Interviewer: What is the target?

Designer: It is a nuclease HARBI1-like protein from Obtectomera, possibly just one domain of it. The site is a largely hydrophobic surface formed by helices and loops, with polar and charged residues around it.

Interviewer: The target sequence is MLNEDSDEFKNFCRMSPNDFDFLLSKVEPLITKQKTRLRVPIPAKVRLALTLRFLATGDSYRSLHHLFKISSAAITFIIQEVCTAINTVLKDQIKVRN

The starting design, an 89-residue minibinder, is MTINEVLEHVDNGEDLKDVLRRSVKKLGKKLKKKARKKGKSTKEVEKSVKEILEVIDEYDEKSNRLFLIINIQSLMFLPMMKVVHIINN

In silico complex, binder last:
């Protein structure tokens, strides 16, 4: 069920739906532009959720592959891409200078 | 240390910045040990750890706490993947 994905995400990293939507809105433009390197774009929401689950739980790429039905090579790229975007977006949110 | 593990430590009353510093240093030590085992340089790990610790020190208390945790974990992942790739080659 689609609503269960949102609840599962909240449960495993204590992120409110509002916090997730805020982060997604900031990250999506950065990772959507990078989609031109992919043959079939995986939705930005799914890419962010995959990355946050990895960061929250430490699941292996094999476990993530079975859970999301995404190849290990794509998982590696997605996590790197999204982590880069998160760093860019949140860098400005957590600093007073630069 | 994962985001959930960081949150557990904070729930137990530990200071968030101290927990994050410990997490970054633990990962750095682990990656340096792996690099030494393969006869690889530890300089990239040391540089990454230093940069991430600087980000933690510059944390603005106005920021969302969870976003700080996520930012630090994402910062740790990128240099970690470079080191793992080098070590596995």
């Amino acid at each position: 069920m689609l609503n269960e994905d949102s609840d599962e995400f909240k449960n495993f990293c204590r992120m409110s739906p509002n916090d997730f939507d805020f982060l997604l809105s900031k990250v999506e433009p950065l990772i959507t532009k990078q989609k031109t390197r992919l043959r079939v774009p995986i939705p930005a929401k799914v890419r962010l959720a995959l990355t946050l689950r990895f960061l929250a739980t430490g699941d292996s790429y094999r476990s993530l592959h079975h859970l999301f039905k995404i190849s290990s090579a794509a998982i590696t790229f997605i996590i790197q891409e999204v982590c880069t975007a998160i760093n860019t977006v949140l860098k400005d949110q957590i600093k007073v200078r630069n | 240390m994962t985001i959930n593990e960081v949150l557990e430590h904070v729930d137990n009353g530990e200071d968030l910045k101290d927990v994050l510093r410990r997490s970054v240093k633990k990962l750095g030590k682990k990656l340096k040990k792996k690099a030494r085992k393969k006869g690889k340089s530890t300089k990239e790990v040391e540089k990454s750890v230093k940069e991430i610790l600087e980000v933690i020190d510059e944390y603005d208390e106005k920021s969302n706490r969870l976003f700080l945790i996520i930012n630090i974990q994402s910062l740790m992942f990128l240099p970690m993947m470079k080191v793992v790739h080098i070590i596995n080659n």

Where do the outcomes come from?

Designer: All structures and binding outcomes here are computed predictions, not measurements. Each candidate is compared with the best design so far, the parent sequence.

Interviewer: The first candidate makes the replacements L7F+K32I+E58N+N71Y in the binder. How does it fare?

Designer: It is a better predicted binder and becomes the parent sequence. In helix 4, Tyr71 gives up asparagine's hydrogen bond to target Asn87 but lies against Asn87, Leu90, Lys91 and Ile94, a broad surface that plausibly suits a ring. Asn58 trades a salt bridge to target Lys95 for a backbone hydrogen bond with Arg97. Phe7 rests on target Arg14 as leucine did, and Ile32 is outside the interface. No single replacement can claim the gain.

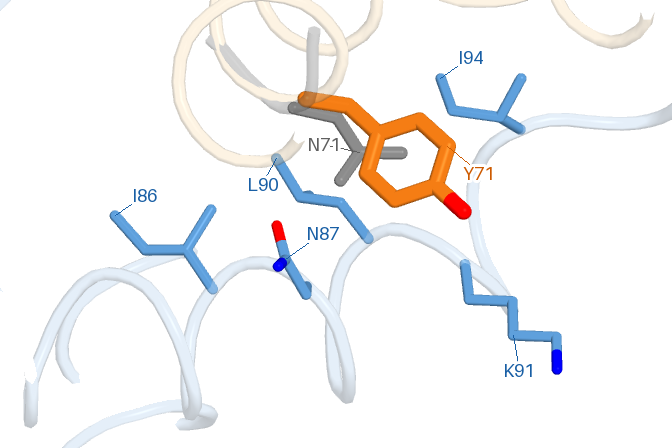
N71Y beside target Asn87, Leu90, Lys91 and Ile94, with the old side chain gray, the new one orange and target residues blue. Throughout, dashed lines are the polar contacts of just the one model drawn; the text counts only contacts that most of the models share.

Interviewer: What about N4H+D60Y?

Designer: The pair is predicted to be neutral, so the parent sequence stays. His4, in helix 1, still hydrogen bonds to the backbone of target Phe12 and Ala56. Loop residue Tyr60 keeps its backbone bond with target Lys95 and packs against Arg97 in place of a salt bridge. The preserved backbone bonds may explain the tolerance.

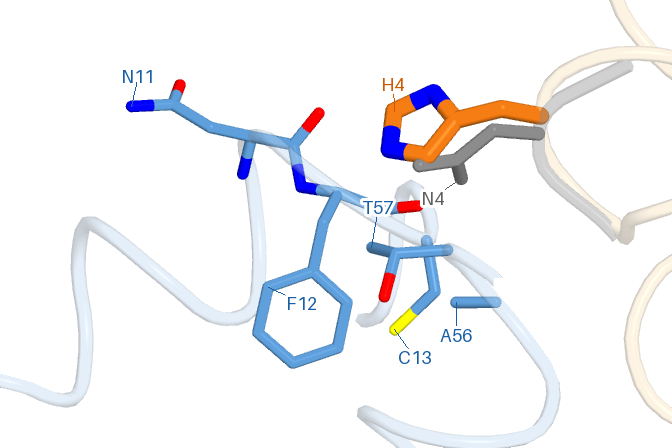
N4H with target Phe12, Ala56 and Thr57.

Interviewer: And E61M+S63M+N64L+F67T?

Designer: That is a far poorer predicted binder. Phe67, in helix 4, spans target Asp19, Phe22 and Leu90, whereas the small threonine reaches only Leu90 and Ile94. In the preceding loop, Met63 loses serine's hydrogen bond to the backbone of target Lys95, and Met61 and Leu64 find no lasting partner. Backbone bonds from binder positions 58 and 60 also disappear, so both the ring and the loop could matter.

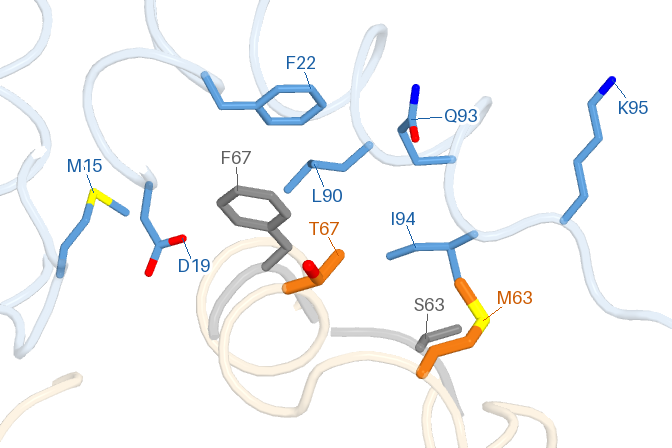
F67T and S63M with target Asp19, Phe22, Leu90 and Lys95.

Interviewer: What happens with I3Y+Y59G+I70L+L78R?

Designer: It is predicted to be strongly deleterious, and no reliable binding arrangement emerges. In the parent sequence, Ile3 sits against target Cys13, Leu55 and Ala56, and Ile70 against Leu52, Ile86 and Leu90, while Tyr59 and Leu78 only graze the target. Reshaping both hydrophobic contacts might spoil the fit, but the cause is unresolved.

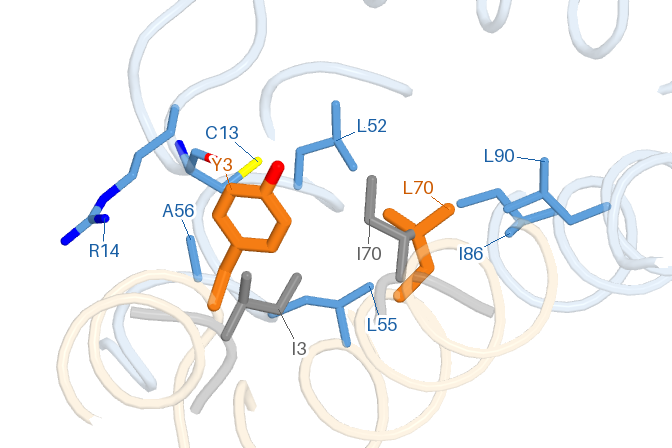
I3Y and I70L laid onto the parent sequence's pose, near target Leu52, Leu55, Ala56 and Leu90.

Interviewer: How does E61K+F67T+F77R+L78F compare?

Designer: It is a much poorer predicted binder. Phe77, in helix 4, covers target Phe54, Ile79, Gln80 and Cys83; arginine brings a charge to this mostly nonpolar patch and touches only Phe54 and Leu55. Thr67 again misses target Phe22. Phe78 leans on target Gln80, and Lys61 has no steady partner. Losing both original rings is a likely explanation.

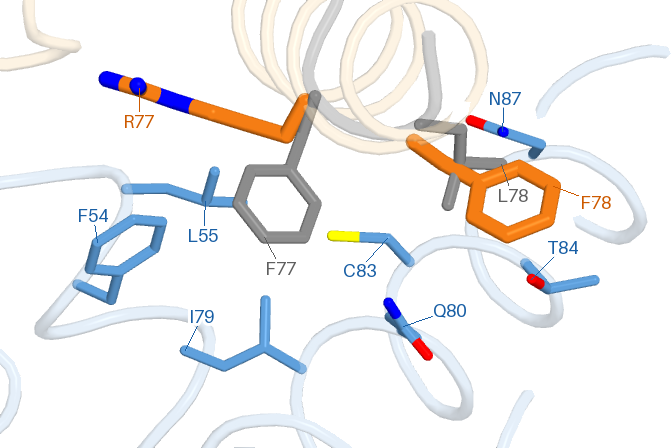
F77R and L78F with target Phe54, Leu55, Ile79, Gln80 and Cys83.

Interviewer: Take I3V+N58W+S63Y+I70T.

Designer: The predicted effect is strongly deleterious. The shorter Val3 no longer reaches target Cys13, and the more polar Thr70 keeps Leu90 but loses Leu52 and Ile86. Trp58 drops the backbone bond with target Arg97, and Tyr63 bonds to Gln93 instead of Lys95. Hydrophobic packing and the hold on the target's tail both appear to suffer.

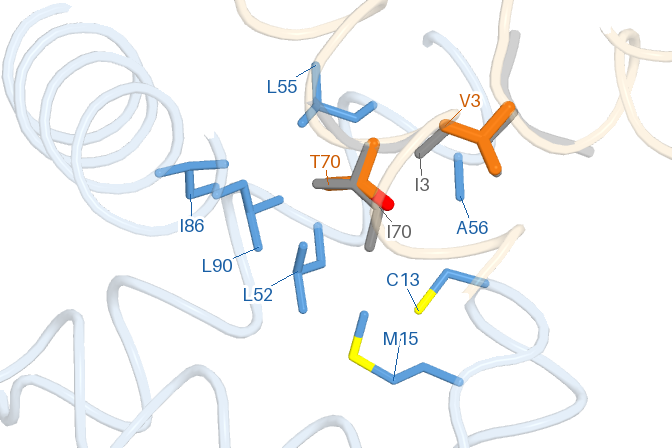
I3V and I70T with target Cys13, Leu52, Ile86 and Leu90.

Interviewer: What does D11E+Q73L do?

Designer: It gives a poorer predicted binder. Glu11, in helix 1, keeps the salt bridge to target Arg14, and Leu73 only brushes Leu55, as glutamine did. Those contacts don't explain the drop. Binder Ile70 and Ser74 lose some of theirs, which may reflect a shift of helix 4.

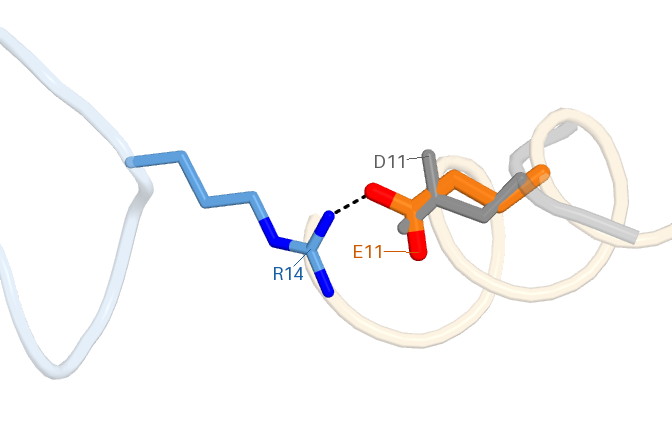
D11E with target Arg14.

Interviewer: And N64Q+F67M+I70F+F77D?

Designer: This is predicted to be highly deleterious, with no dependable model of the complex. Asn64 was marginal, but Phe67, Ile70 and Phe77 formed much of helix 4's hydrophobic face. Aspartate would probably be costly against target Phe54 and Ile79, though its effect can't be separated from the others.

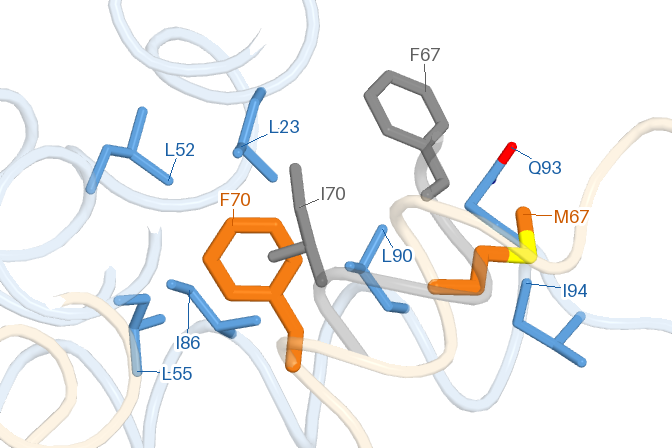
I70F and F67M laid onto the parent sequence's pose, near target Leu52, Leu55, Ile86 and Leu90.

Interviewer: How about N4Q+L75K?

Designer: This candidate is a better predicted binder, and both replacements are carried forward. Gln4 packs against target Phe12 and keeps the main-chain bond with Ala56, although asparagine's side-chain hydrogen bonds go. Lys75 meets target Asn87 just as leucine did. Binder Phe7 and Leu66 now reach target Cys13, and Asn58 reaches Val96, so the gain may come from closer seating overall.

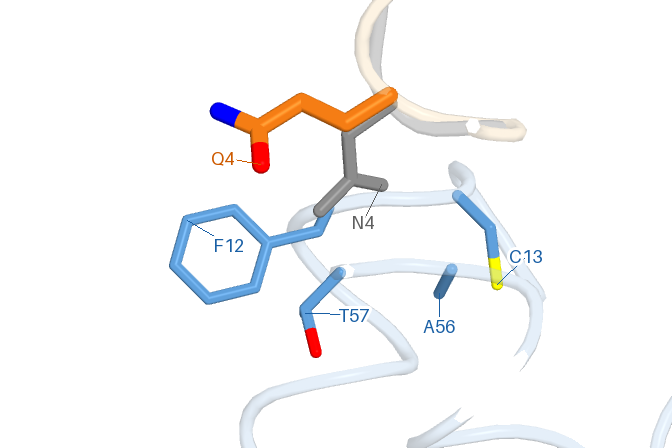
N4Q with target Phe12, Cys13 and Ala56.

Interviewer: What is the outcome for I3F+I70F+Y71W+K75Y?

Designer: It is a far poorer predicted binder. Phe3 retains only target Ala56, losing the backbone bond with Leu55. Phe70 turns from target Ile86 and Leu90 toward Met15, Leu55 and Ala56. Trp71 loses target Lys91, while Tyr75 stays on Asn87. The Cys13 contacts just gained also vanish, suggesting that so much added bulk displaces the binder.

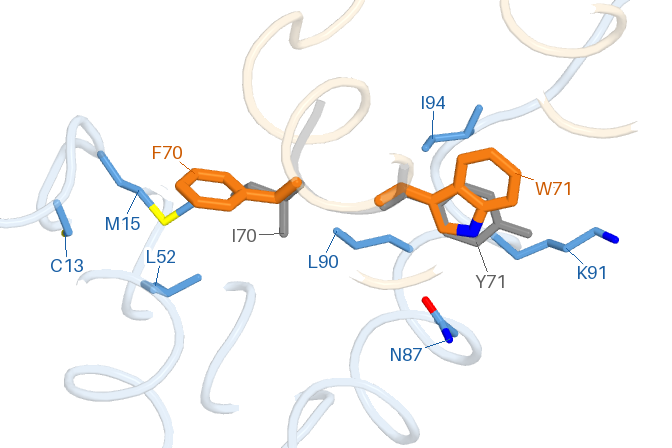
I70F and Y71W with target Met15, Leu52, Leu90 and Lys91.

Interviewer: And I3L+F7I+K75Q+L78H?

Designer: Together they are predicted to be strongly deleterious. Leu3 loses its packing on target Leu55, and Ile7 hardly reaches Cys13 or Arg14. Gln75 lacks the backbone bond to target Asn87, and His78 keeps Gln80 but not Cys83. Small losses in both helices may add up.

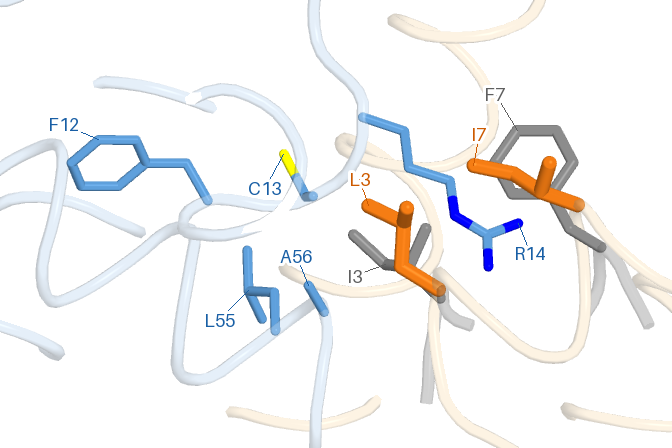
I3L and F7I with target Cys13, Arg14, Leu55 and Ala56.

Interviewer: What of D11N+I70V+K75T+I86F?

Designer: A much poorer predicted binder results. Uncharged Asn11 cannot form the salt bridge to target Arg14, and the backbone bonds at binder positions 3 and 4 go too, so helix 1 seems to loosen. Binder Phe86 loses isoleucine's contact with target Tyr61. Val70 keeps the same partners, and Thr75 still hydrogen bonds to target Asn87.

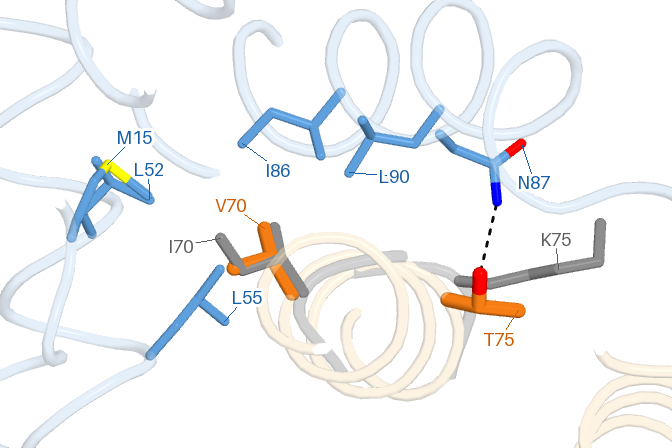
I70V and K75T with target Leu52, Ile86, Asn87 and Leu90.

Interviewer: How does L16A+L66I do?

Designer: The pair is predicted to be deleterious. Ile66, in helix 4, keeps target Cys13 and Met15 but loses Asp19. Position 16, in helix 2, is away from the target, so alanine there might weaken the binder's own packing. The contacts leave the cause open.

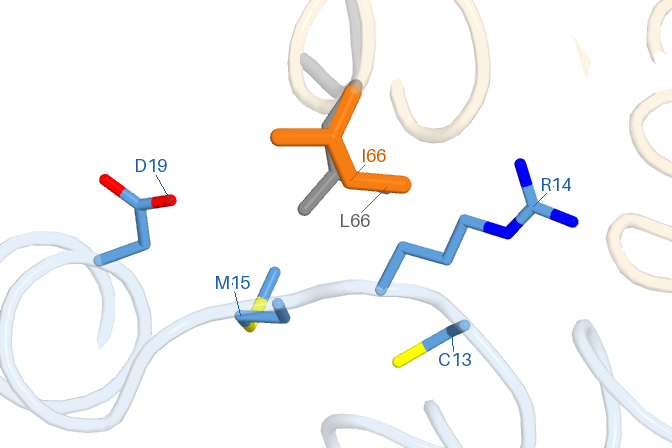
L66I with target Cys13, Met15 and Asp19.

Interviewer: Consider A35L+K43D+D60I+S74T.

Designer: It is predicted to be beneficial and becomes the parent sequence. Ile60 keeps the backbone bond with target Lys95 and extends its packing to Val96 and Arg97, plausibly because it suits their nonpolar portions. Thr74, like serine, touches target Cys83 and Ile86 and bonds to Asn87. Leu35 and Asp43 lie outside the interface. Binder Gln4 gains a bond to the backbone of target Phe12, though Ile70 loses Leu52. The credit can't be assigned to one change.

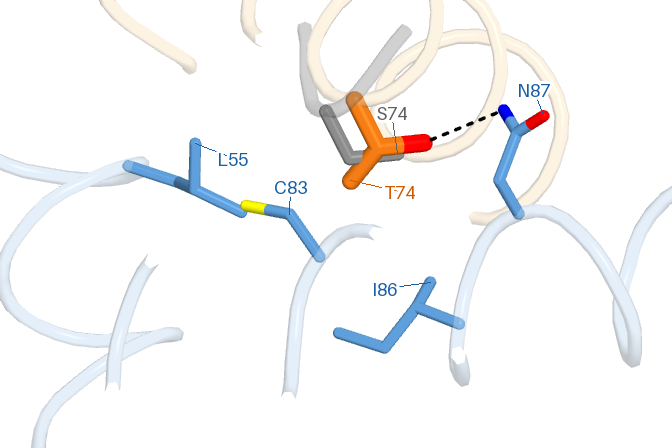
S74T with target Cys83, Ile86 and Asn87.

Interviewer: What about Q4V+F7L+I70A+Y71L?

Designer: That makes a far poorer predicted binder. Val4 cannot offer a side-chain hydrogen bond to target Phe12, Leu7 leaves Arg14, Ala70 scarcely reaches Leu90, and Leu71 loses Lys91 and the bond to Asn87. Every side chain shrinks, probably leaving the interface underfilled.

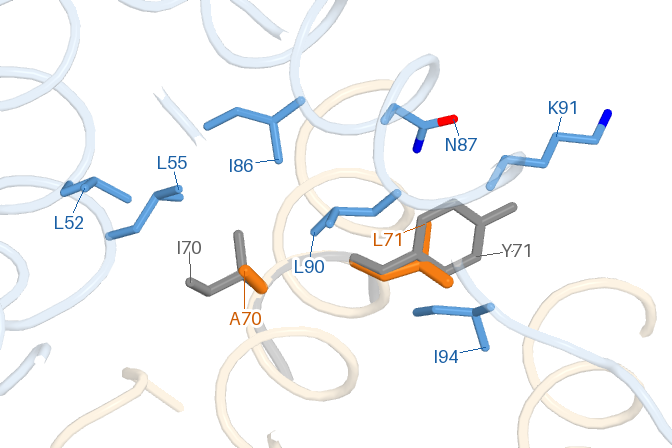
Y71L and I70A with target Asn87, Leu90, Lys91 and Ile94.

Interviewer: And I3F+K62Y+F67I+K75S?

Designer: The combination is predicted to be deleterious. This time Phe3 keeps all of isoleucine's contacts, so a ring there need not break them. Ser75 hydrogen bonds to target Asn87, and Tyr62 stays clear of the target. Ile67 holds target Leu90 but loses Asp19 and Phe22, making it the likeliest cause.

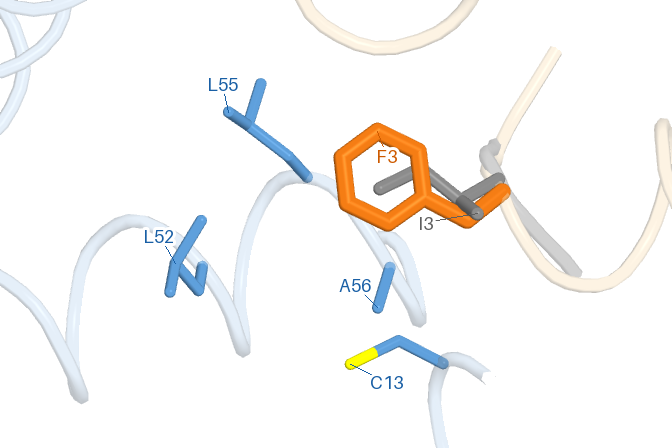
I3F with target Cys13, Leu55 and Ala56.

Interviewer: How does D11F+F77P fare?

Designer: It is a much poorer predicted binder, with no trustworthy pose. It removes both the charge that pairs with target Arg14 and the ring that covers Phe54 and Ile79. Proline may also distort helix 4.

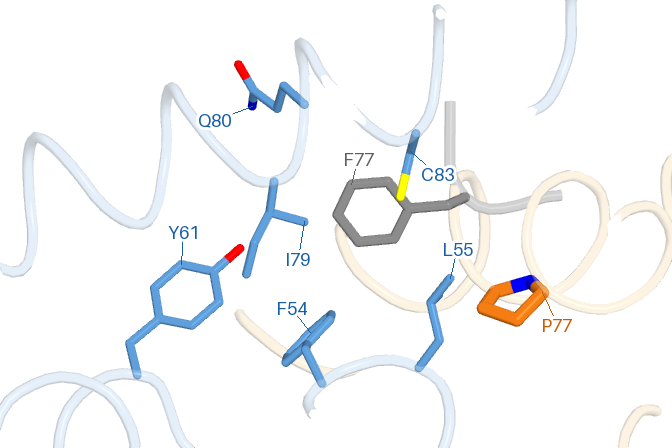
F77P with target Phe54, Ile79, Gln80 and Cys83.

Interviewer: What happens with I3N+N64S+F67W+Y71E?

Designer: The predicted outcome is strongly deleterious. Trp67 touches more of the target, adding Met15 and Leu23, but more contact need not mean a better fit. Polar Asn3 loses target Cys13, Ser64 loses the hydrogen bond to Asp19, and Glu71 sets a charge against Leu90 and Ile94 while leaving Asn87 and Lys91. These losses could mask any benefit from tryptophan.

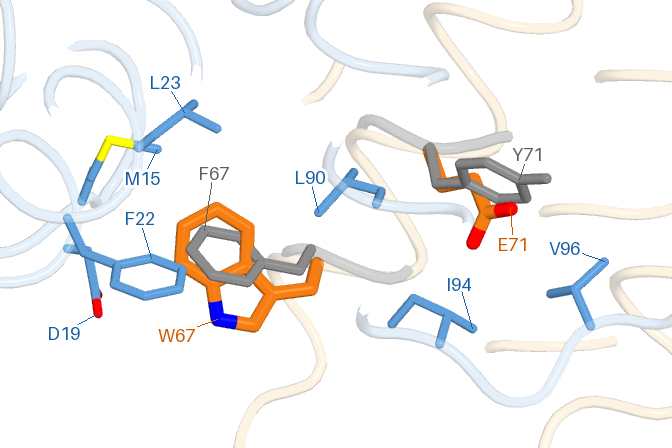
F67W and Y71E with target Met15, Phe22, Leu23, Leu90 and Ile94.

Interviewer: And Q4I+V24A+L68F+T74S?

Designer: This is predicted to be neutral, and the parent sequence is retained. Ile4 loses the hydrogen bond to target Phe12 but keeps the packing and the backbone bond with Ala56. Phe68 touches target Ile94 as leucine did, Ser74 matches threonine's contacts, and Ala24 is outside the interface. This suggests that neither Gln4's side-chain bond nor Thr74's methyl group is essential.

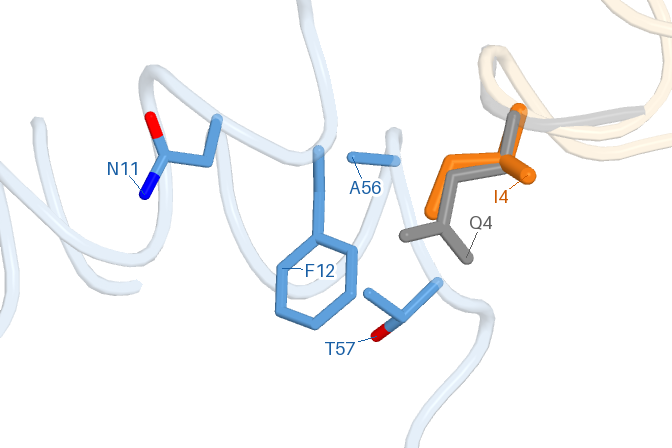
Q4I with target Phe12, Ala56 and Thr57.

Interviewer: Which design is best overall?

Designer: The one that accumulates L7F+K32I+E58N+N71Y, then N4Q+L75K, then A35L+K43D+D60I+S74T. It is a far better predicted binder than the start, and its interface is modelled with confidence.

Its sequence is MTIQEVFEHVDNGEDLKDVLRRSVKKLGKKLIKKLRKKGKSTDEVEKSVKEILEVIDNYIEKSNRLFLIIYIQTKMFLPMMKVVHIINN

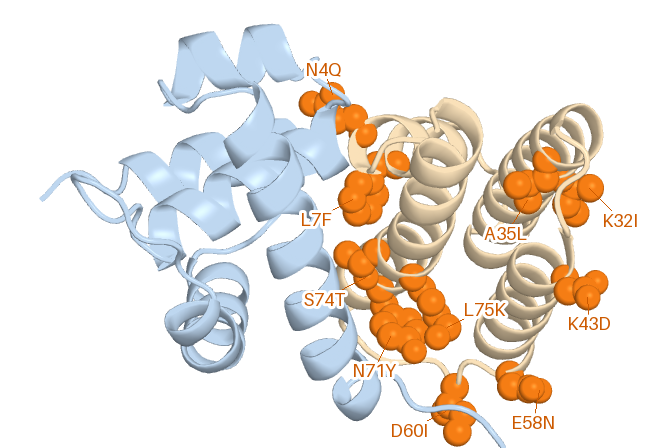
The whole final complex, with the target pale blue, the binder pale orange and side chains that differ from the start as orange spheres.

Interviewer: What does this target want from a binder?

Designer: The replacements came in groups, so the lessons for single positions are inferences. The predictions favor a hydrophobic face on helix 4: Phe67 against target Phe22 and Leu90, Ile70 against Leu90, Tyr71 across Asn87 to Ile94, and Phe77 on Phe54 and Ile79. Binder Leu66 adds packing on target Met15, and a small hydroxyl side chain at position 74 bonds to Asn87.

At the binder's N-terminal end, they favor Ile3 against target Cys13, Leu55 and Ala56, with Phe7 and the acidic Asp11 meeting Arg14. Position 4 accepts varied side chains alongside its backbone bond to target Ala56. Binder Asn58 and Ile60 hold the target's tail through backbone bonds, with isoleucine adding packing.

They disfavor shrinking the rings at binder positions 67, 71 and 77, putting charge or proline on that face, or removing the charge at 11. Every candidate that replaces Ile3 or Ile70 is a poorer predicted binder, whether the newcomer is larger or smaller, so the predictions favor keeping both.